# Reading a minibinder interface on UPF0201 protein ENI50_01985

The target is the UPF0201 protein ENI50_01985 from Euryarchaeota, or possibly one domain of it.

Target sequence: MFSMRVKTRVYPTESEEKVKRALKNIFDIEFKMENDYIIGESEKIENLDILKEKLKNQAIRDSARSIFLKNLVEKKLKFNLNKQAAFVGVVNFLEESKLGVIEVEIESDNVMKIVDLIAPSTLQNEHF

The site combines helical residues (K18, V19, A22, K83, Q84, A85, F87 and V88) with loop residues (T13, E14, S15, N82, V90, N92, L94, K98 and L99). Facing it is a 76-residue minibinder.

Starting binder: MSDSEKIDEILEELKKLGTEEAEKIVKEIEKVRKKKGDKKALKELYKKLLKNKKLFVELAVHGGFNVFDMEDEIEN

A model of the two together, with the target as the first chain:
Amino acid sequence: MFSMRVKTRVYPTESEEKVKRALKNIFDIEFKMENDYIIGESEKIENLDILKEKLKNQAIRDSARSIFLKNLVEKKLKFNLNKQAAFVGVVNFLEESKLGVIEVEIESDNVMKIVDLIAPSTLQNEHF
Amino acid sequence: MSDSEKIDEILEELKKLGTEEAEKIVKEIEKVRKKKGDKKALKELYKKLLKNKKLFVELAVHGGFNVFDMEDEIEN
């Protein structure tokens, strides 16, 4: 069992189209506007591939792994991303912002395997 | 919000960063603004920020501007 939900608020003055583009820069899934939020859901683990690639290319896998390990509760992994950074294709972890965050929730029968998949340890051969 | 007001807001946030890179962008945009007007200056400002992802993220973290509340002059 694997499921993911990606959610962010669209504030009254913001372009829905631009917010969707920011989300799709990190998660290539279908997004729908529901009330004040854009929400995307997937049961396909491969929809984490862009996130995995960006964590590697930005050289932040060890930092991300630390955040993920601290935010595991039972079968769920929750974390927030910088909504503005996502627009330029950058993964940046940010717990809160007055301009909003991208909320990510992952649920799996083996959530530790998901952490290992997207943020494997890089203690050997670590580079920026 | 007018183009003039958008430029002023972003330039103010750049000035608060206080880096040489940010100050260079402020000076360049003020020259474009004086020579070619607000619309072209704003377009050039967006272009410079999008090419400098590190600076863009720094502005976004400090609440310097909201890219989702700006004109759609940004290239994918």

The binder's fourth helix lies against target Q84, A85, V88 and V90, and the loop that follows runs past target T13 to A22 and F87. Each candidate is made from the best design so far, the incumbent, and compared with it. However plausible they seem, all structures and binding effects here are computed, and none is measured.

## The loop along the target surface

The first candidate combines D72P and I74S, and modeling suggests that the binder retains its affinity. Both positions are in the binder's loop. D72 rests against target K18, a contact that proline gives up, while neither isoleucine nor serine at 74 touches the target steadily. The contact from D72 appears dispensable in this design, and the incumbent stays.

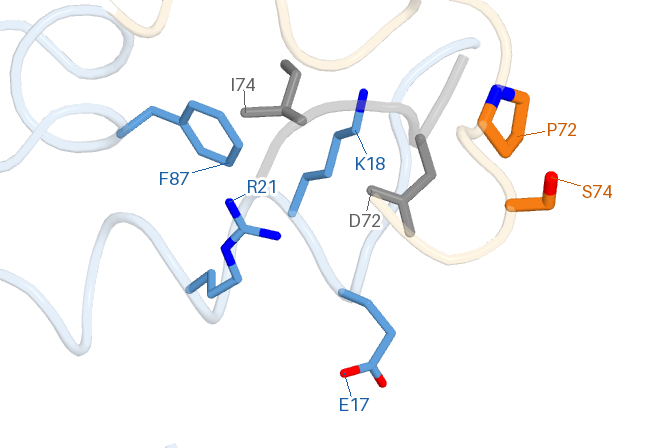
D72P and I74S near target E17, K18, R21 and F87, with old side chains in gray, new ones in orange and target residues in blue. Each close-up shows one of several predicted models, with close polar atoms joined by dashes; the text follows the consensus of the predictions, so the two can differ.

The D69N candidate looks, in the model, neither better nor worse than the incumbent. This loop aspartate lies against target T13 and hydrogen-bonds to it. Asparagine, similar in shape but uncharged, does both and adds a hydrogen bond to the backbone of target E14. An extra bond need not bring a gain, perhaps because exposed polar groups already bond well with water. The edit is left behind.

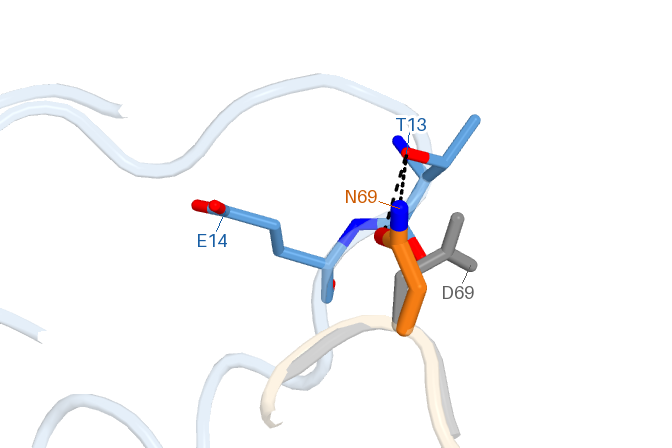
D69N beside target T13 and E14.

For E71Q, the predicted strength of binding persists. The loop glutamate only grazes target K18, and glutamine has no lasting contact. Opposite charges this loosely associated probably contribute little, and the incumbent is unchanged.

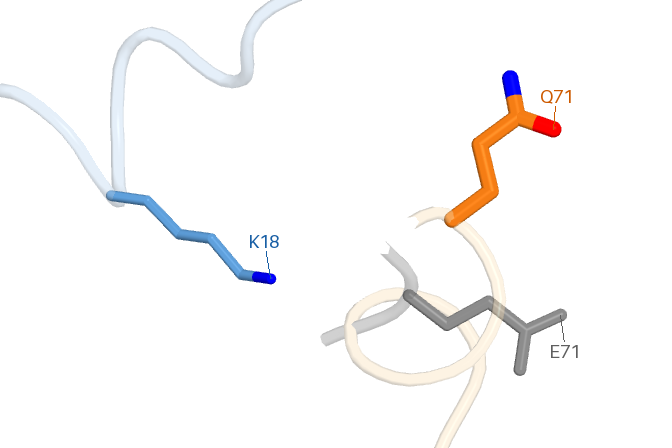
E71Q near target K18.

Together, F65I and V67I seem to help predicted binding. Binder loop position 65 brushes target Q84 and L99 with either side chain. Position 67 keeps its backbone hydrogen bonds to target K18 and Q84 and still leans on F87. Isoleucine has one more carbon than valine and might cover that ring better, but the contacts show no difference, and neither edit can be credited alone. Both enter the incumbent.

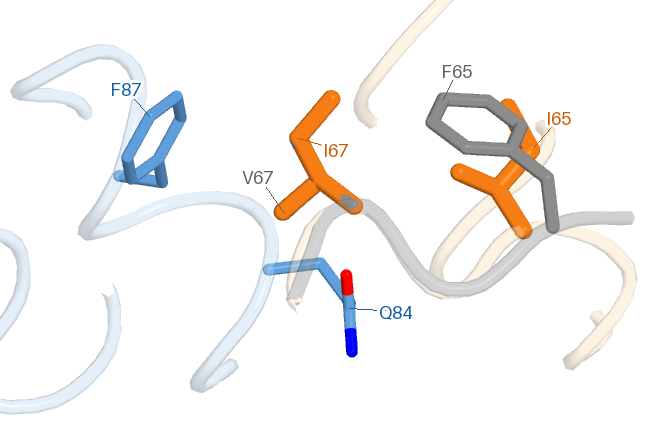
V67I and F65I with target Q84 and F87.

## Helix 4 and the middle of the loop

The computed outcome of A60M with F68L is a large loss of binding. In the incumbent, A60 on helix 4 sits against target Q84. The binder's F68, in the loop, nestles among target E14, K18, V19, A22, K83, Q84 and F87, while its backbone bonds to that of S15. The candidate cannot be placed reliably on the target. Leucine may underfill the pocket, methionine may crowd Q84, or both. The pair is discarded.

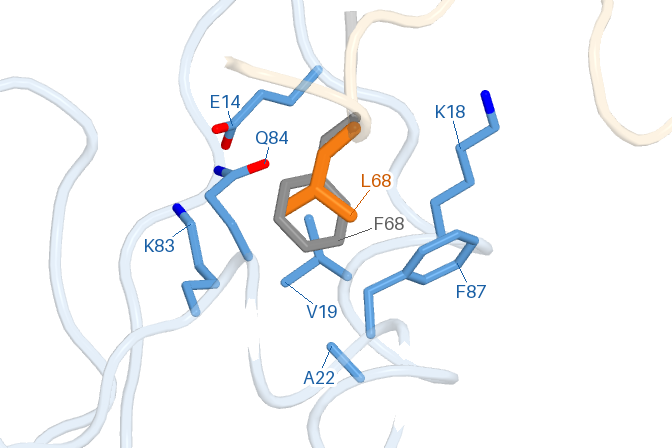
F68L among target E14, K18, V19, A22, K83, Q84 and F87.

With I65F and F68E, modeling suggests that the binder loses much of its affinity, and no dependable complex emerges. The first edit restores the starting residue at a position that only skims the target. The second puts a carboxylate where the ring meets nonpolar target V19, A22 and F87. Burying a charge is costly, which makes F68E the likelier cause, though it is not isolated here. Neither edit is kept.

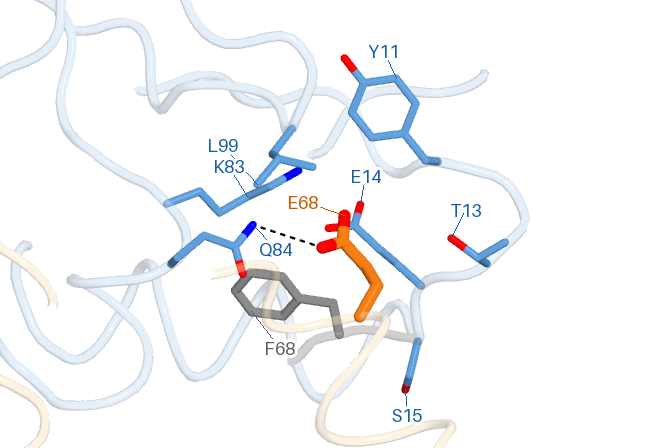
F68E with target Y11, T13, E14, S15, K83, Q84 and L99.

The candidate carrying V61N and E75D looks about as good a binder as the incumbent in the prediction. On helix 4, V61 lightly touches target N82 and N92, and asparagine makes a hydrogen bond to N82. At the loop's end, E75 has a salt bridge with target R21 that the shorter aspartate lacks. The two changes may cancel, or both may matter little. The incumbent stands.

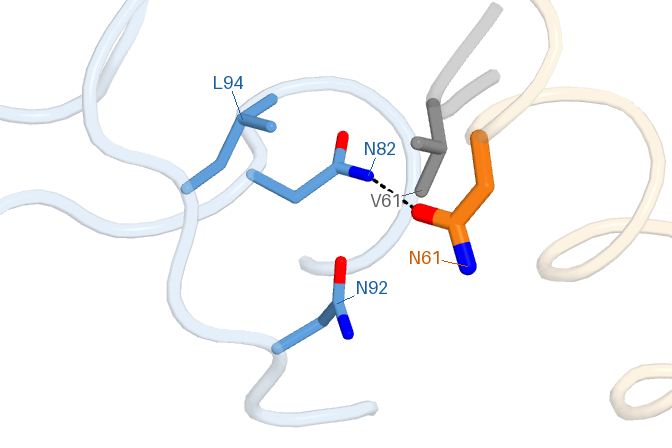
V61N near target N82, N92 and L94.

For N66F with D72N, the predicted strength of binding shrinks sharply. The binder's loop residue N66 hydrogen-bonds to target E14 and Q84 and lies against E14 and L99, whereas D72 now only brushes K18. After the edits, the model finds no convincing arrangement. A phenyl ring cannot supply the amide's hydrogen bonds and needs more room, so N66F is the stronger suspect, although the two edits are not separated. Both are dropped.

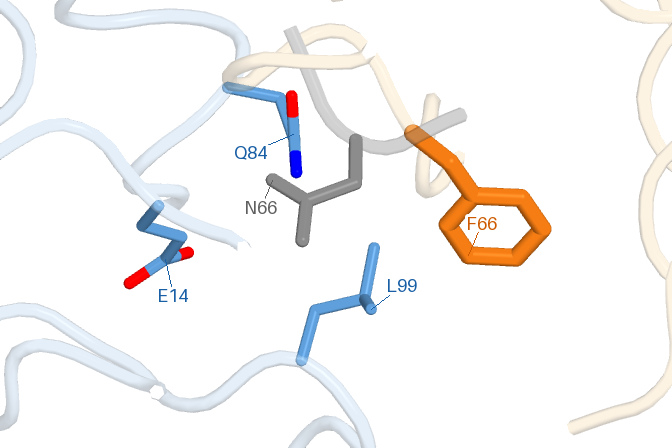
N66F beside target E14, Q84 and L99.

The pairing of V61F and F68Y seems to hurt modeled binding badly, leaving the binder's placement uncertain. V61F puts a bulky ring on helix 4 where valine just reaches target N82 and N92. F68Y adds a hydroxyl to the ring surrounded by target V19, A22, F87 and their neighbors. Either could cause crowding, and this candidate cannot tell us which. The incumbent remains.

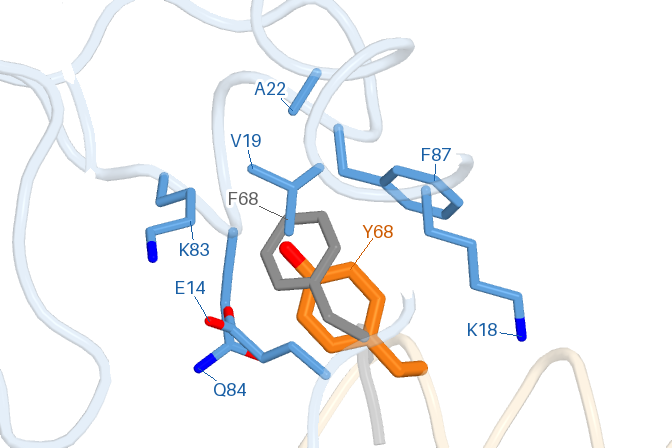
F68Y among target E14, K18, V19, A22, K83, Q84 and F87.

The predicted outcome of I67E with E73Q is a severe loss of binding, with no trustworthy bound structure. Both are loop edits, but the binder's E73 has no stable contact to lose. I67 rests on target F87 while its backbone bonds to K18 and Q84. Glutamate is a poor partner for an aromatic face and may unsettle that stretch of backbone too. This is an inference from a paired change, and neither edit goes forward.

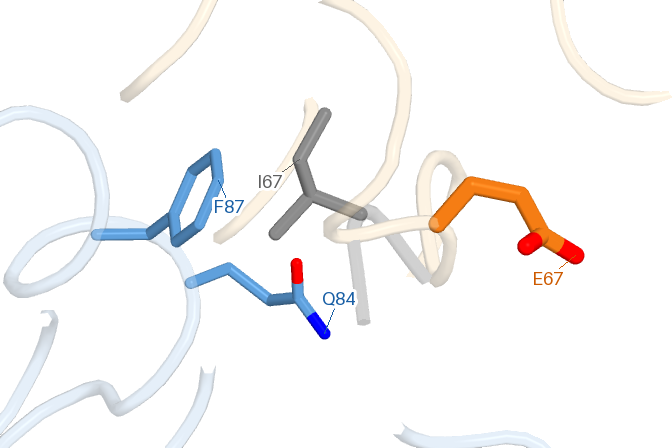
I67E next to target Q84 and F87.

When F68Y is made alone, modeling suggests that the binder loses a great deal of affinity. The ring's close fit among target K18, V19, A22, K83 and F87 gives way to a complex that cannot be modeled with confidence. One hydroxyl is thus enough, and V61F is not needed to explain the earlier loss. The pocket probably lacks either the room or a bonding partner for it. Phenylalanine stays.

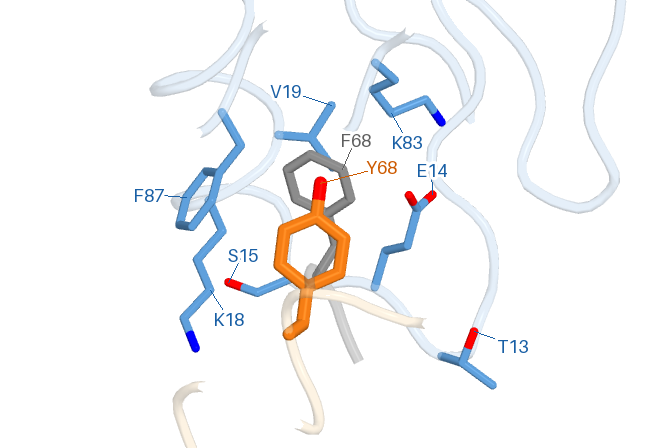
F68Y with target T13, E14, S15, K18, V19, K83 and F87.

## The loop beside target T13 and F87

The D69Y candidate looks like neither a better nor a worse predicted binder than the incumbent. Tyrosine still lies against target T13 but gives up aspartate's hydrogen bond to it, and its backbone bonds to target K18. The binder's M70 gains a backbone bond with T13 and a contact with E14, while its V57 loses touch with target N92. These exchanges appear to balance, and the edit is not adopted.

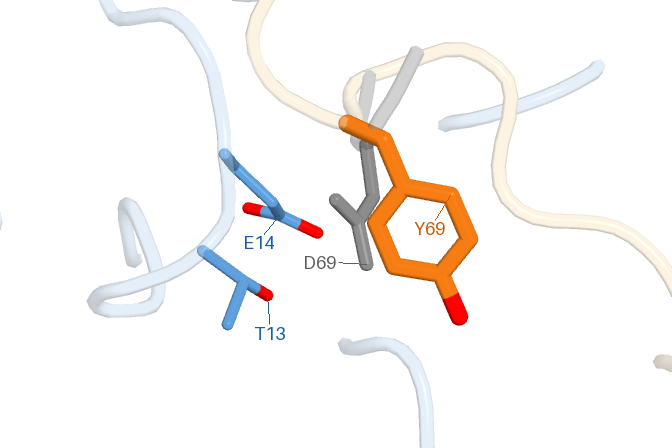
D69Y beside target T13 and E14.

For I67M, the computed strength of binding shrinks. Methionine keeps this loop position's backbone bonds to target K18 and Q84 and its contact with F87, so the contacts do not explain the decline. Possibly a branched side chain such as isoleucine steadies the loop better than a flexible, unbranched one. I67 is retained.

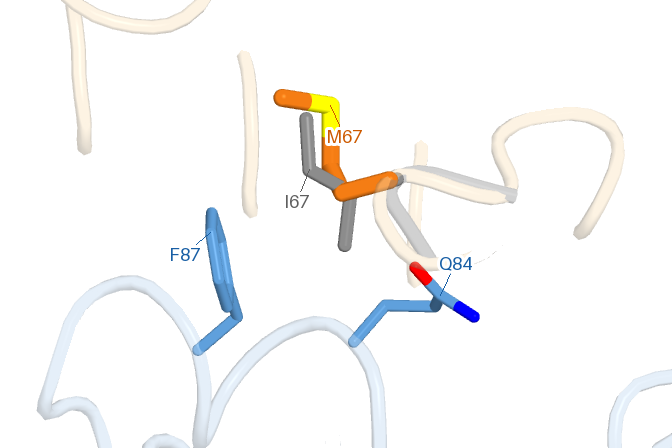
I67M next to target Q84 and F87.

M70A seems to help binding in the model. The loop methionine makes only glancing contact with target K18, whereas alanine tucks against S15 and forms a backbone-to-backbone hydrogen bond with T13. Its neighbors adjust: binder D69 leaves T13 and bonds to target K18 through its backbone, and binder I74 reaches target F87. The smaller side chain plausibly lets the loop settle more closely. This candidate becomes the incumbent.

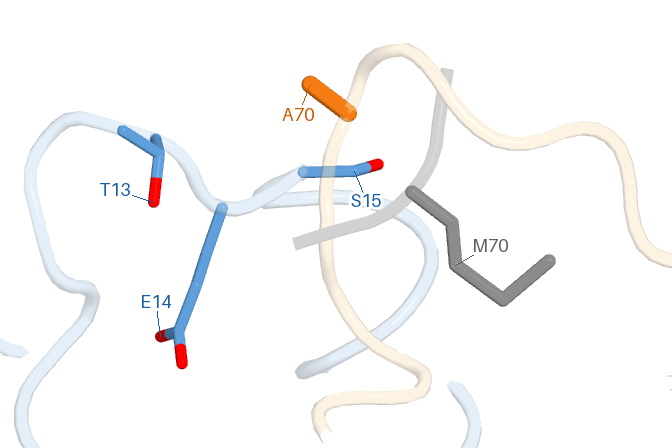
M70A near target T13, E14 and S15, with the old binder overlaid on the new pose.

## The helices and the flanks of the loop

The modeled outcome of A60S is a gain in binding. Serine on helix 4 preserves alanine's contact with target Q84 and adds a hydrogen bond to target N82. A hydroxyl suits a spot bordered by two amides, offering a polar partner with little extra bulk. A60S is carried forward.

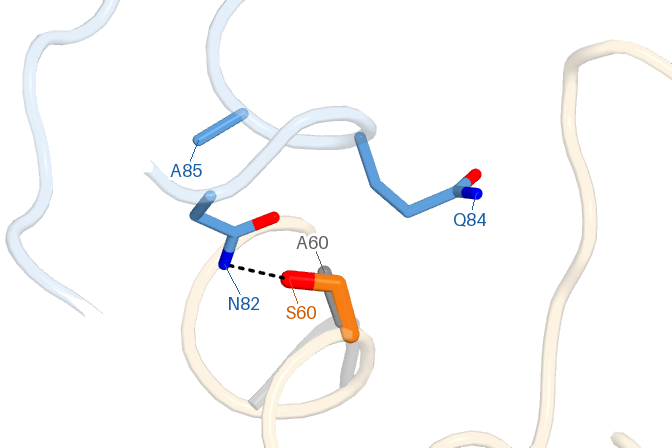
A60S with target N82, Q84 and A85.

With D69Y and E75D together, modeling suggests that the binder gains affinity. Loop position 69 keeps its backbone bond to target K18, and tyrosine restores the contact with T13 that aspartate no longer makes. Position 75 has no steady contact before or after, and binder N66 stops lying against target E14. Each edit has appeared earlier in a neutral candidate, but the incumbent has since acquired A70 and S60. The ring on T13 is an appealing explanation, though its share is not isolated. Both edits join the incumbent.

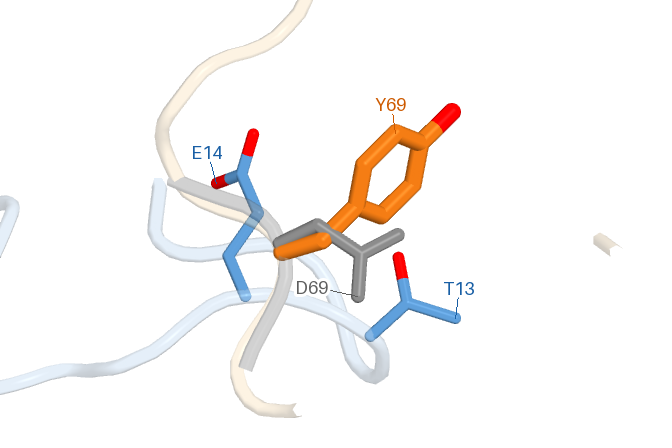
D69Y alongside target T13 and E14.

The K53F candidate looks like a far worse binder than the incumbent by prediction. On helix 4, K53 lays its chain across target V88 and V90 and hydrogen-bonds to the backbone of V88. With phenylalanine, the model loses confidence in where the binder sits. Lysine appears to do two jobs, covering the valines with its carbons and bonding through its amine, and a rigid ring cannot do the second. K53 stays.

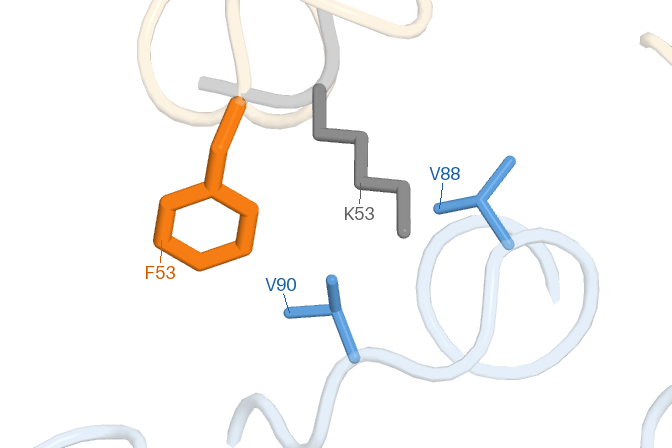
K53F beside target V88 and V90.

For L50V with D72S, the predicted strength of binding shrinks greatly. On helix 3, the shorter valine contacts target V88 in place of F87, and in the loop, serine loses the backbone bond from position 72 to target K18. Binder A70 also leaves target S15, and I74 leaves F87. New contacts from binder N66 to target E14 and from the I67 backbone to K18 do not compensate. Uncovering F87 may be the main cost, but the edits cannot be judged separately, and both are rejected.

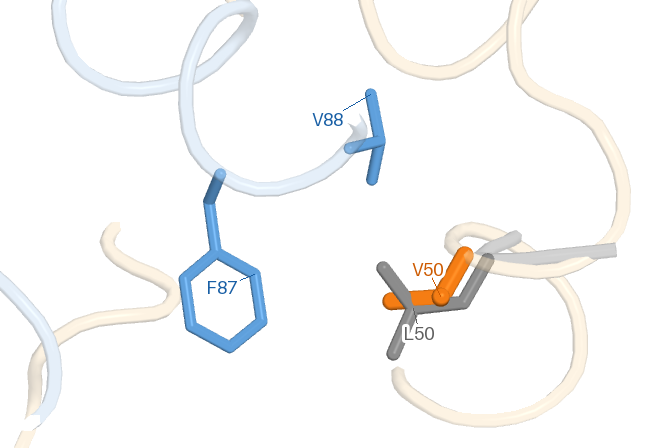
L50V near target F87 and V88.

F56W seems to hurt predicted binding considerably. Like phenylalanine, tryptophan at this helix 4 position lies against target Q84 and V88. It even adds a hydrogen bond to the backbone of Q84, and the backbone of binder I67 gains one to target K18. These contacts do not account for the loss, though the larger ring may strain the fit. The incumbent keeps F56.

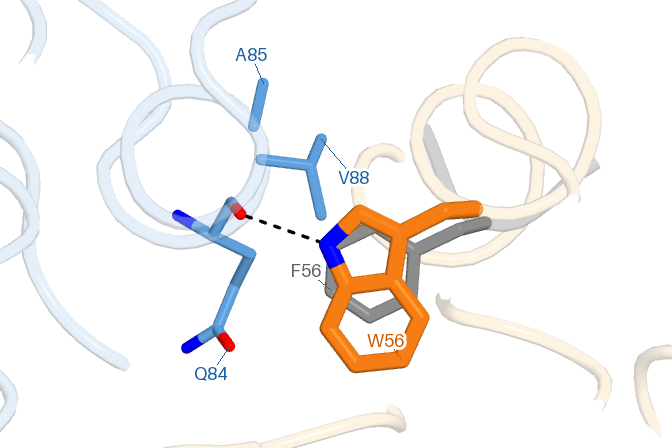
F56W with target Q84, A85 and V88.

## The whole interface

The best design carries A60S, F65I, V67I, D69Y, M70A and E75D. It is predicted to bind far better than the starting design, and its interface is modeled with confidence.

Final binder: MSDSEKIDEILEELKKLGTEEAEKIVKEIEKVRKKKGDKKALKELYKKLLKNKKLFVELSVHGGINIFYAEDEIDN

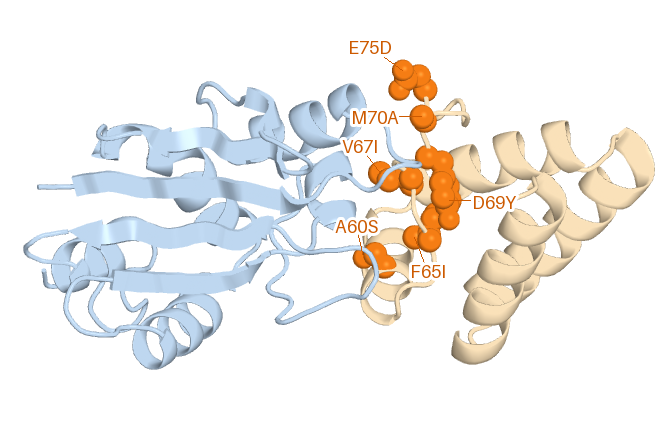
The final complex, with the target in pale blue, the binder in pale orange and side chains that differ from the start as orange spheres.

The predictions favor phenylalanine at binder position 68, filling the pocket lined by target K18, V19, A22, K83, Q84 and F87. Even tyrosine is disfavored there, and leucine and glutamate appear only in much poorer pairs. Beside it, they favor isoleucine over methionine at 67 against target F87. Paired edits also argue, less firmly, for avoiding a charge at 67, keeping the hydrogen-bonding asparagine at 66, and keeping leucine at 50.

On helix 4, the models prefer lysine at 53 across target V88 and V90, phenylalanine over tryptophan at 56, and a small, polar serine at 60 facing target N82. Near target T13 and S15, they favor a small alanine at 70, while 69 accepts varied side chains, with tyrosine part of a favorable pair. Positions 71 to 75 look more forgiving, although several candidates edited there leave their role unresolved. Above all, the predictions warn against enlarging the rings at 56 and 68, even when doing so offers another hydrogen bond.